# A nanobody against an NmrA-like protein: fitting an acid beside a hydrophobic patch

This site asks a binder to cover aromatic and proline rings while satisfying an exposed aspartate right beside them. It belongs to an NmrA-like domain-containing protein from Dothideomycetes incertae sedis, and the binder is a nanobody. All structures are models, and every verdict on binding is computed rather than measured.

Target sequence: MISTVSGPPQLALIKASVNAGVRRFAPAEFEGPPSLRQNNDPLDRGRASALAYLQHYRSYFEATTVFVCGVLYERFQPGGLAAGRLGSSTGVGQEGHYILDLRYMTAQVPAYDSANNPSYVCMTAAQDAARLVVAALDMPTWPAEFRMCGERLKVYDLVSIARSVRGREFYTEPTVESAQTLKYKASLASTQAEQLRLHNLAATADGQHDFADANLNSFFPHIRMTRFRDWLAAAWAGVP

Starting nanobody: EVQLVESGGGLVQAGGSLRLSCVASGIDFFKSYFAWYRQPPGNERDWVATIGLRSTYYADSVKGRFTVSRDNAKNTLYLQMNSLEPEDTATYYCWDMLNDIWGQGTLVTVSS

In silico complex, binder last:
Amino acid sequence: MISTVSGPPQLALIKASVNAGVRRFAPAEFEGPPSLRQNNDPLDRGRASALAYLQHYRSYFEATTVFVCGVLYERFQPGGLAAGRLGSSTGVGQEGHYILDLRYMTAQVPAYDSANNPSYVCMTAAQDAARLVVAALDMPTWPAEFRMCGERLKVYDLVSIARSVRGREFYTEPTVESAQTLKYKASLASTQAEQLRLHNLAATADGQHDFADANLNSFFPHIRMTRFRDWLAAAWAGVP
Amino acid sequence: EVQLVESGGGLVQAGGSLRLSCVASGIDFFKSYFAWYRQPPGNERDWVATIGLRSTYYADSVKGRFTVSRDNAKNTLYLQMNSLEPEDTATYYCWDMLNDIWGQGTLVTVSS
Repeated sequence: MISTVSGPPQLALIKASVNAGVRRFAPAEFEGPPSLRQNNDPLDRGRASALAYLQHYRSYFEATTVFVCGVLYERFQPGGLAAGRLGSSTGVGQEGHYILDLRYMTAQVPAYDSANNPSYVCMTAAQDAARLVVAALDMPTWPAEFRMCGERLKVYDLVSIARSVRGREFYTEPTVESAQTLKYKASLASTQAEQLRLHNLAATADGQHDFADANLNSFFPHIRMTRFRDWLAAAWAGVP
Repeated sequence: EVQLVESGGGLVQAGGSLRLSCVASGIDFFKSYFAWYRQPPGNERDWVATIGLRSTYYADSVKGRFTVSRDNAKNTLYLQMNSLEPEDTATYYCWDMLNDIWGQGTLVTVSS
């Protein structure tokens, strides 16, 4: 079973899978390693509880794993995650809400971590992630964590990629942020939606979406990963 | 402990064939996931072939010429290499991907 639900329905699905004799289970995919999440993380959406349930039933399942796919490229497409029917019902994946607004050429860039080092992000195209997940079914035994990465990028380099793909300058100077500044701005946000958006940027700045080992890529080297620049160019082709 | 031992390498003329073997010990062979890699002289290791539960996968450079297989009763992984070319000259390694264990390698030399 490869789950696409989160929160309390995920917990019910795990219990039902045990009762129905399902022997292999993976919860809904993660944008970063679960070990990087904090208790009561507003971005968690019930994933910590799901992992605890899977650990409780560990001897029952023949295989369990977590798929870590990085940030989806589709956050940057026209229409955002919703255009591809991706993401949760929370609405957090709207066009222009994560780092770059490619339609209006503005940017809020989580460029530095809490130690003032440049931030990196692992990102993957949803279609490439799906190919790697399906390929993982061919493995007789699953490691505790499958990590995949289409491309690891310095977060600030997204600015130059956006400029090149759109062929135009930013409307205003891109805002360069640190994790500390983003957390402060999140504490002042007047809506929950804006607070979650800024927390997601702060998570990227602090490396919660950065990981060095993409083991799943190594297991299936014949699956060619799409580079972000090429994907983004295709997604915005013919868009004014 | 987990060990992988490659054998079957040697000198062969272009157009010839070789069959490499990789014998595994200290593991549940049926539950592991295996690949062949090769390292040409002075170069990095390149992926050659992978064998899963249901499917085999090949690098474009060897597709149609090489066949990977396994014998679970003998704990042995095979690489059948046909229509060999001088560019196939390399040390060939097997890799247990689940346990991250490499064999010592077996040298294949293809003369023109």

Numbering is sequential along each chain, with no antibody scheme. The site centres on the target's Asp138 to Thr141 and Ser218 to His222, each running from helix into loop. Residues numbered above 112 are always the target's, and mutations are always the nanobody's. Each step starts from the best design so far, the baseline.

## Step 1: Phe30 to Ser

Phe30, in CDR1, only grazes the target's Pro140. I'd call serine a heavy loser for predicted binding. The model finds no reliable placement for this variant. So slight a contact hardly explains that; perhaps the hydrophobic side chain supports the loop itself.

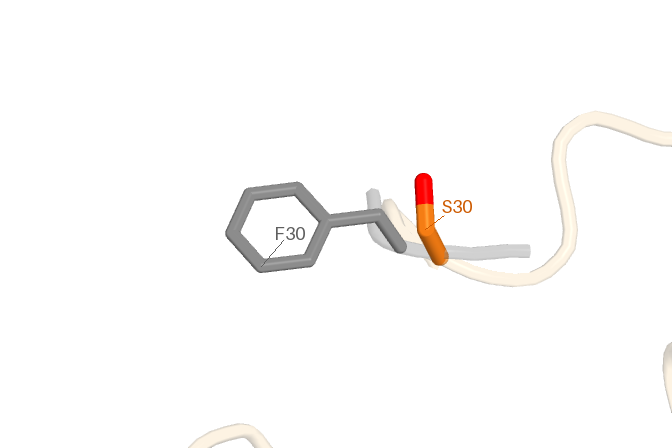
Phe30 to Ser, with no target residue near enough to draw; close-ups show old side chains in gray, new ones in orange and target residues in blue. The close-ups each come from a single predicted structure, whose polar contacts are dashed; the text counts only contacts that most of the models share.

## Step 2: Leu53 to Val and Tyr57 to Phe

In CDR2, Leu53 hydrogen-bonds through its backbone to the target's Asp138 and rests against that residue and Pro140. Tyr57 also bonds to Asp138, while lying against Phe220 and His222. The double variant probably binds far worse, by prediction, and no convincing complex forms. Valine shortens one side chain and phenylalanine removes the other's hydroxyl, but their effects cannot be separated.

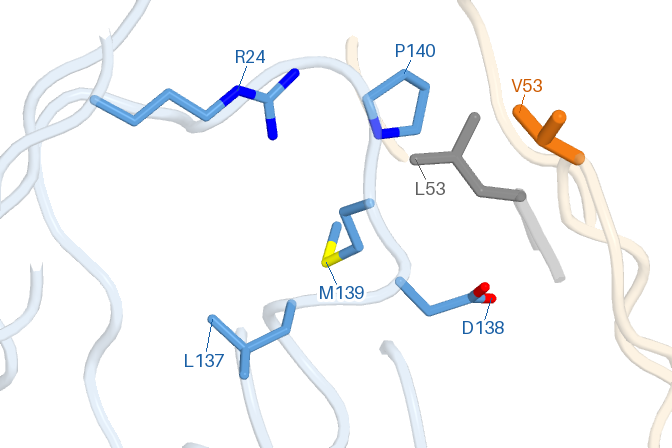
Leu53 to Val, with the target's Arg24 and Leu137 to Pro140.

## Step 3: Tyr57 to Lys

Here the tyrosine bridging the target's Asp138, Phe220 and His222 changes alone. Set against the baseline, the variant is a much weaker predicted binder, with no dependable docking. Lysine could pair with the acid, but a flexible, charged chain is presumably a poor substitute for the ring.

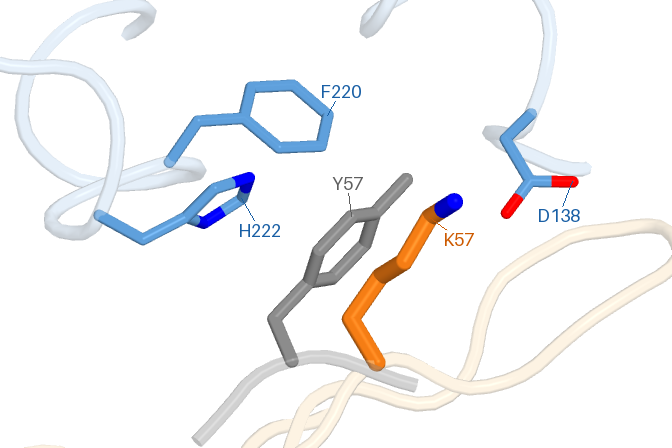
Tyr57 to Lys, with the target's Asp138, Phe220 and His222.

## Step 4: Ser55 to Tyr

Ser55, in CDR2, offers only a backbone hydrogen bond to the target's Asp138. With this mutation, predicted binding goes up, and Tyr55 joins the baseline. The bond survives, and the new side chain leans against Asp138, which probably helps by covering more surface. The nanobody's Tyr33 also gains a hydrogen bond to the Phe219 backbone, while slipping off Pro140.

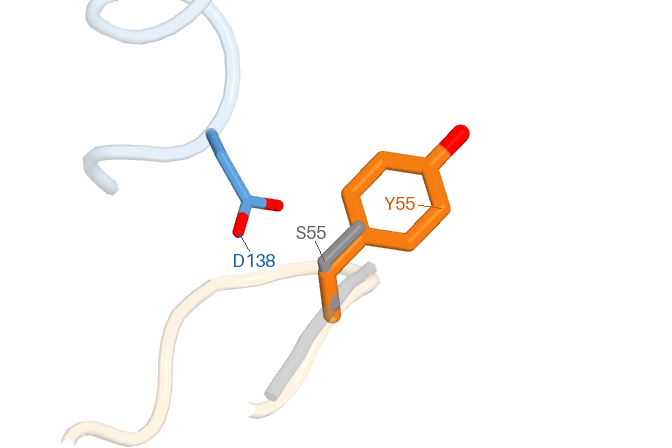
Ser55 to Tyr, with the target's Asp138.

## Step 5: Phe30 to Met

Phe30 still sits at the fringe of the target's Pro140. With methionine, computed binding comes out stronger, and Met30 is carried forward. It hardly reaches Pro140 either, but the nanobody's Tyr33 regains contact there. Given the serine result, I suspect the loop needs a hydrophobic residue here and settles better around a flexible one.

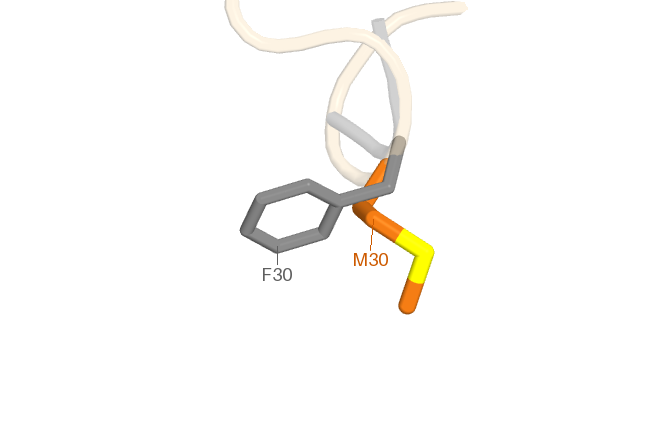
Phe30 to Met, with no target residue close enough to draw.

## Step 6: Tyr33 to Leu

Tyr33, in CDR1, spans the target's Met139, Pro140, Phe219 and Phe220 and bonds to the Phe219 backbone. I'd call this mutation a loser for predicted binding, so the baseline stands. Leucine keeps only Met139 and Phe219, and the nanobody's Leu53 loses Met139 and Pro140. That thinner coverage seems to outweigh a new contact between Tyr57 and Asp138.

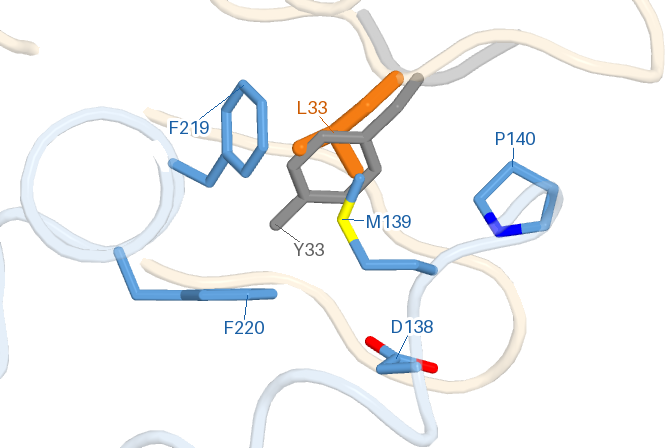
Tyr33 to Leu, with the target's Asp138 to Pro140, Phe219 and Phe220.

## Step 7: Tyr55 to Asp

Tyr55 covers the target's Asp138 and bonds to it through the backbone. The aspartate variant is expected to bind far worse. The backbone bond persists, but the cover is gone and like charges now sit close together, making repulsion the likely cost.

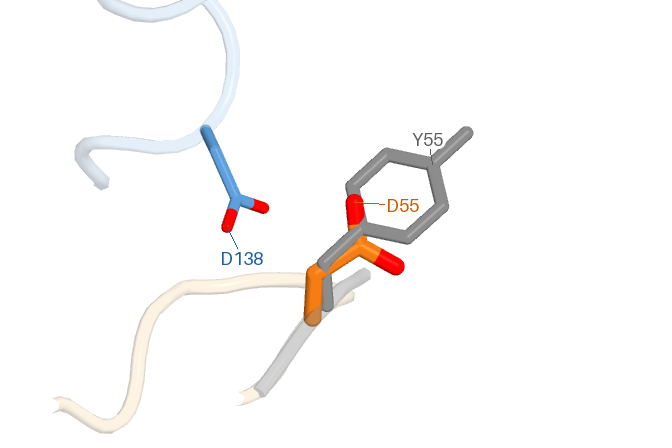
Tyr55 to Asp, with the target's Asp138.

## Step 8: Gly52 to Arg

Gly52, in CDR2, just brushes the target's Asp138. Against the baseline, the arginine variant is a much weaker binder in the model. The nanobody shifts, and Arg52 meets Phe219 and Phe220, bonding to the Phe219 backbone. New hydrogen bonds to Ser218 and a salt bridge from the nanobody's Glu44 to Arg152 appear, but Lys31 loses its bond to Thr141 and Tyr33 its bond to Phe219. Arginine apparently cannot fit the original arrangement.

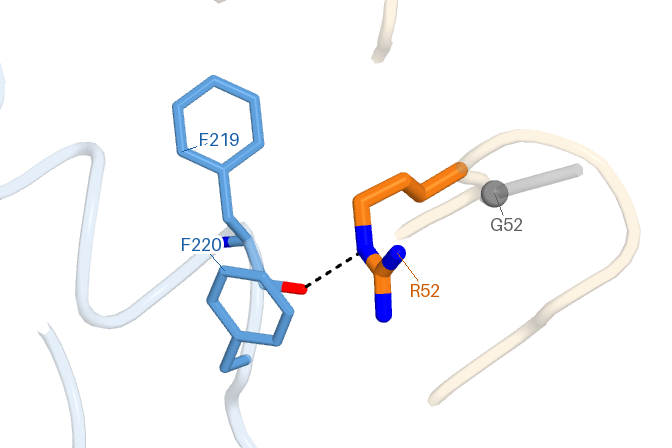
Gly52 to Arg, with the old binder laid onto the new pose, beside the target's Phe219 and Phe220.

## Step 9: Leu53 to Phe

Leu53 now nestles against the target's Asp138, Met139 and Pro140, its backbone bonded to Asp138. Phenylalanine sends predicted binding sharply down, leaving no trustworthy complex. The ring is hydrophobic too, so I suspect its shape disturbs the close approach those bonds require.

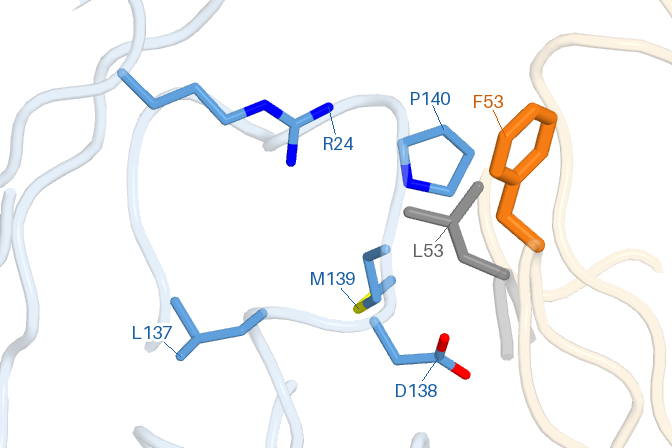
Leu53 to Phe, with the target's Arg24 and Leu137 to Pro140.

## Step 10: Tyr57 to Arg

Tyr57 still links the target's Asp138 to Phe220 and His222. With arginine, computed binding comes out far weaker, and the placement is uncertain. As with lysine, a positive charge does not seem to replace an aromatic ring carrying a hydroxyl.

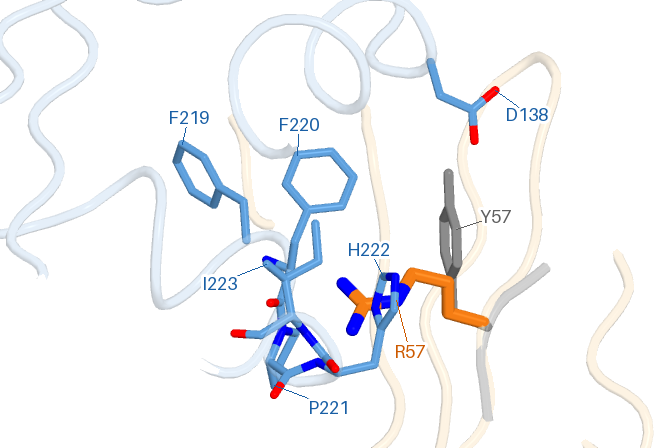
Tyr57 to Arg, laid onto the earlier design's pose, with the target's Asp138 and Phe219 to Ile223.

## Step 11: Thr50 to Lys

Thr50, in CDR2, makes glancing contact with the target's Phe219. I'd call lysine a heavy loser for modelled binding. No credible docking emerges, plausibly because a long, charged chain finds little room beside this hydrophobic patch.

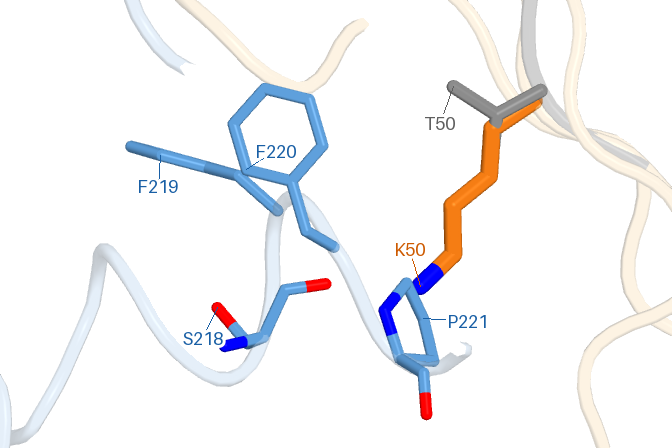
Thr50 to Lys, laid onto the earlier design's pose, with the target's Ser218 to Pro221.

## Step 12: Met97 to Leu

Met97, in CDR3, rests on the target's Phe219. The leucine variant is predicted to bind far worse. It still touches Phe219, so the contacts do not explain the loss, though branching may be awkward here.

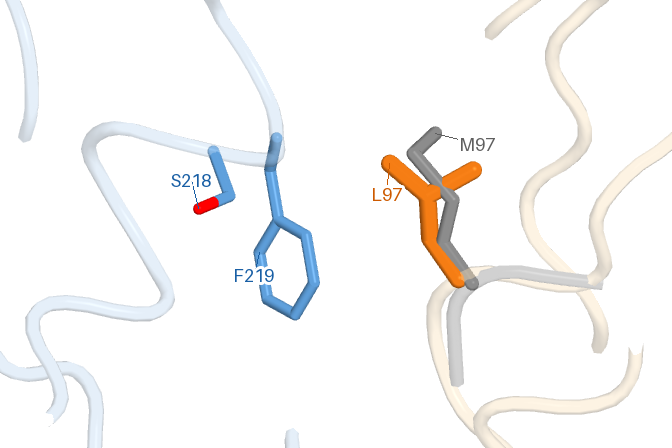
Met97 to Leu, with the target's Ser218 and Phe219.

## Step 13: Tyr33 to Leu and Met97 to Ala

Both old residues touch the target's Phe219, and Tyr33 also bonds to its backbone and reaches Met139, Pro140 and Phe220. The double variant is a stronger predicted binder and becomes the baseline. Leu33 meets Met139, Phe219 and Phe220, while Ala97 keeps Phe219. The nanobody's Trp95 now reaches Ser218 and Phe219, and Tyr57 leans on Asp138, although Leu53 and Leu98 leave Met139.

Leu33 alone was unfavorable, so Ala97 makes the difference in that background, perhaps by letting Trp95 approach. Ala97 is untested by itself.

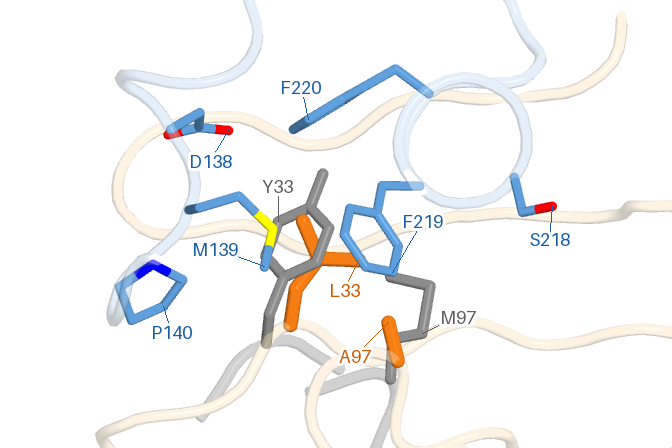
Tyr33 to Leu and Met97 to Ala, with the target's Asp138 to Pro140 and Ser218 to Phe220.

## Step 14: Gly52 to Ser

Gly52 remains at the edge of the target's Asp138. With this mutation, predicted binding goes down. Ser52 touches and hydrogen-bonds to the acid, the nanobody's Arg54 forms a salt bridge with it, and Leu98 gains Met139 and Phe219. But Tyr57 loses its hold on Asp138, suggesting that even a small side chain displaces a more valuable partner.

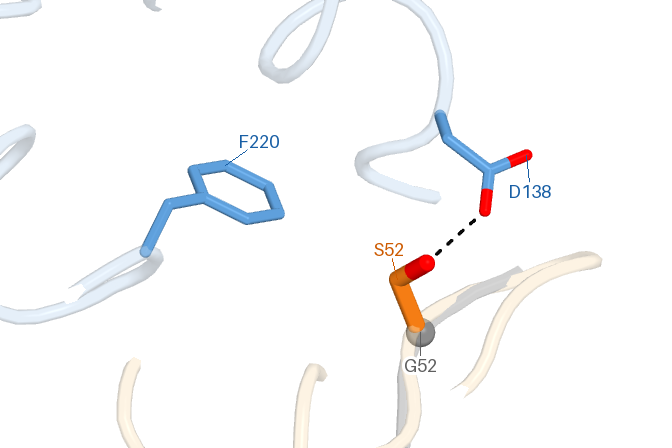
Gly52 to Ser, with the target's Asp138 and Phe220.

## Step 15: Leu53 to Pro

Leu53 touches the target's Pro140 and Asp138, with backbone bonds to the latter. With proline, computed binding comes out far weaker, and the model cannot place the nanobody reliably. Proline lacks an amide hydrogen and constrains the loop, either of which could disrupt those bonds.

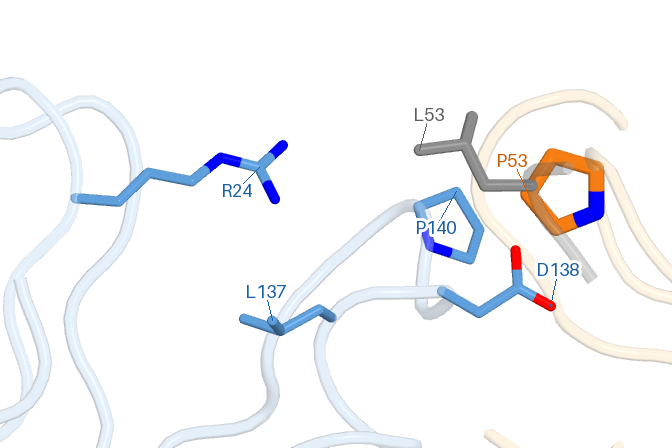
Leu53 to Pro, with the target's Arg24, Leu137, Asp138 and Pro140.

## Step 16: Thr50 to Leu

Thr50 now skims the target's Phe219 and Pro221. I'd call leucine a heavy loser for predicted binding. It reaches Phe220, but the nanobody's Tyr57 stops leaning on Asp138. Since lysine also fares badly, size looks like the shared problem.

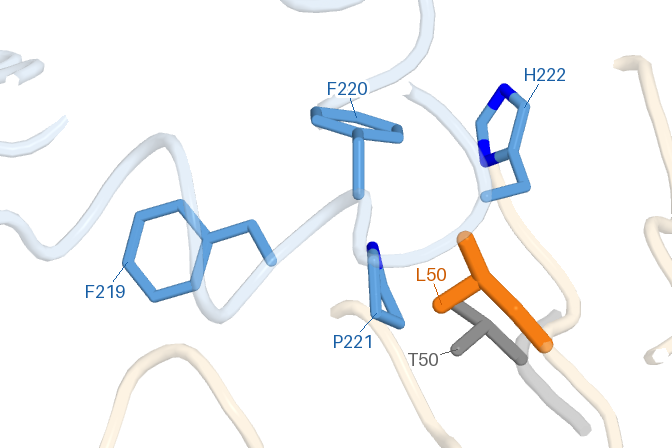
Thr50 to Leu, with the target's Phe219 to His222.

## What this target asks of a binder

The best design comes from step 13 and carries Met30, Leu33, Tyr55 and Ala97. Its interface is confidently modelled, and its predicted binding is far better than the starting nanobody's.

Final nanobody: EVQLVESGGGLVQAGGSLRLSCVASGIDFMKSLFAWYRQPPGNERDWVATIGLRYTYYADSVKGRFTVSRDNAKNTLYLQMNSLEPEDTATYYCWDALNDIWGQGTLVTVSS

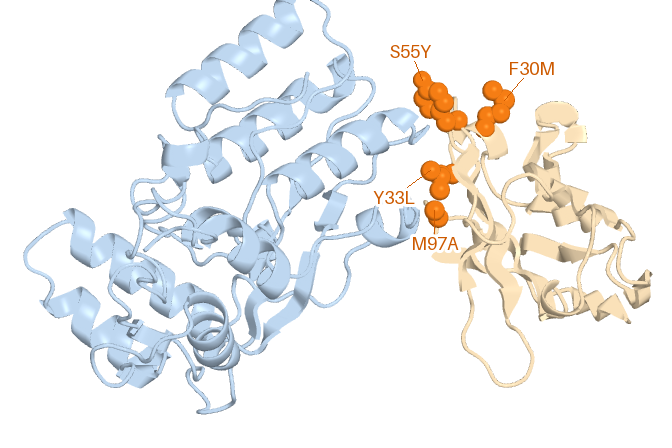
The final complex, with the target in pale blue, the binder in pale orange and side chains that differ from the start as orange spheres.

Around the target's Asp138, the predictions favor backbone hydrogen bonds from nanobody positions 53 to 55, with leucine at 53, tyrosine covering the acid at 55, and Tyr57 bonding to it while reaching Phe220 and His222. Over Phe219 they favor the compact pair Leu33 and Ala97, alongside Trp95. Methionine is preferred at 30, probably for indirect reasons. At the edges, the nanobody's Trp47 meets Pro221 and His222, and Lys31 and Leu98 meet Thr141, though none of these is varied.

The predictions argue against an acid at 55, a positive charge replacing Tyr57, phenylalanine or proline at 53, serine at 30 and leucine at 97. They also favor keeping Gly52 and Thr50 small, since new contacts made there cost existing ones.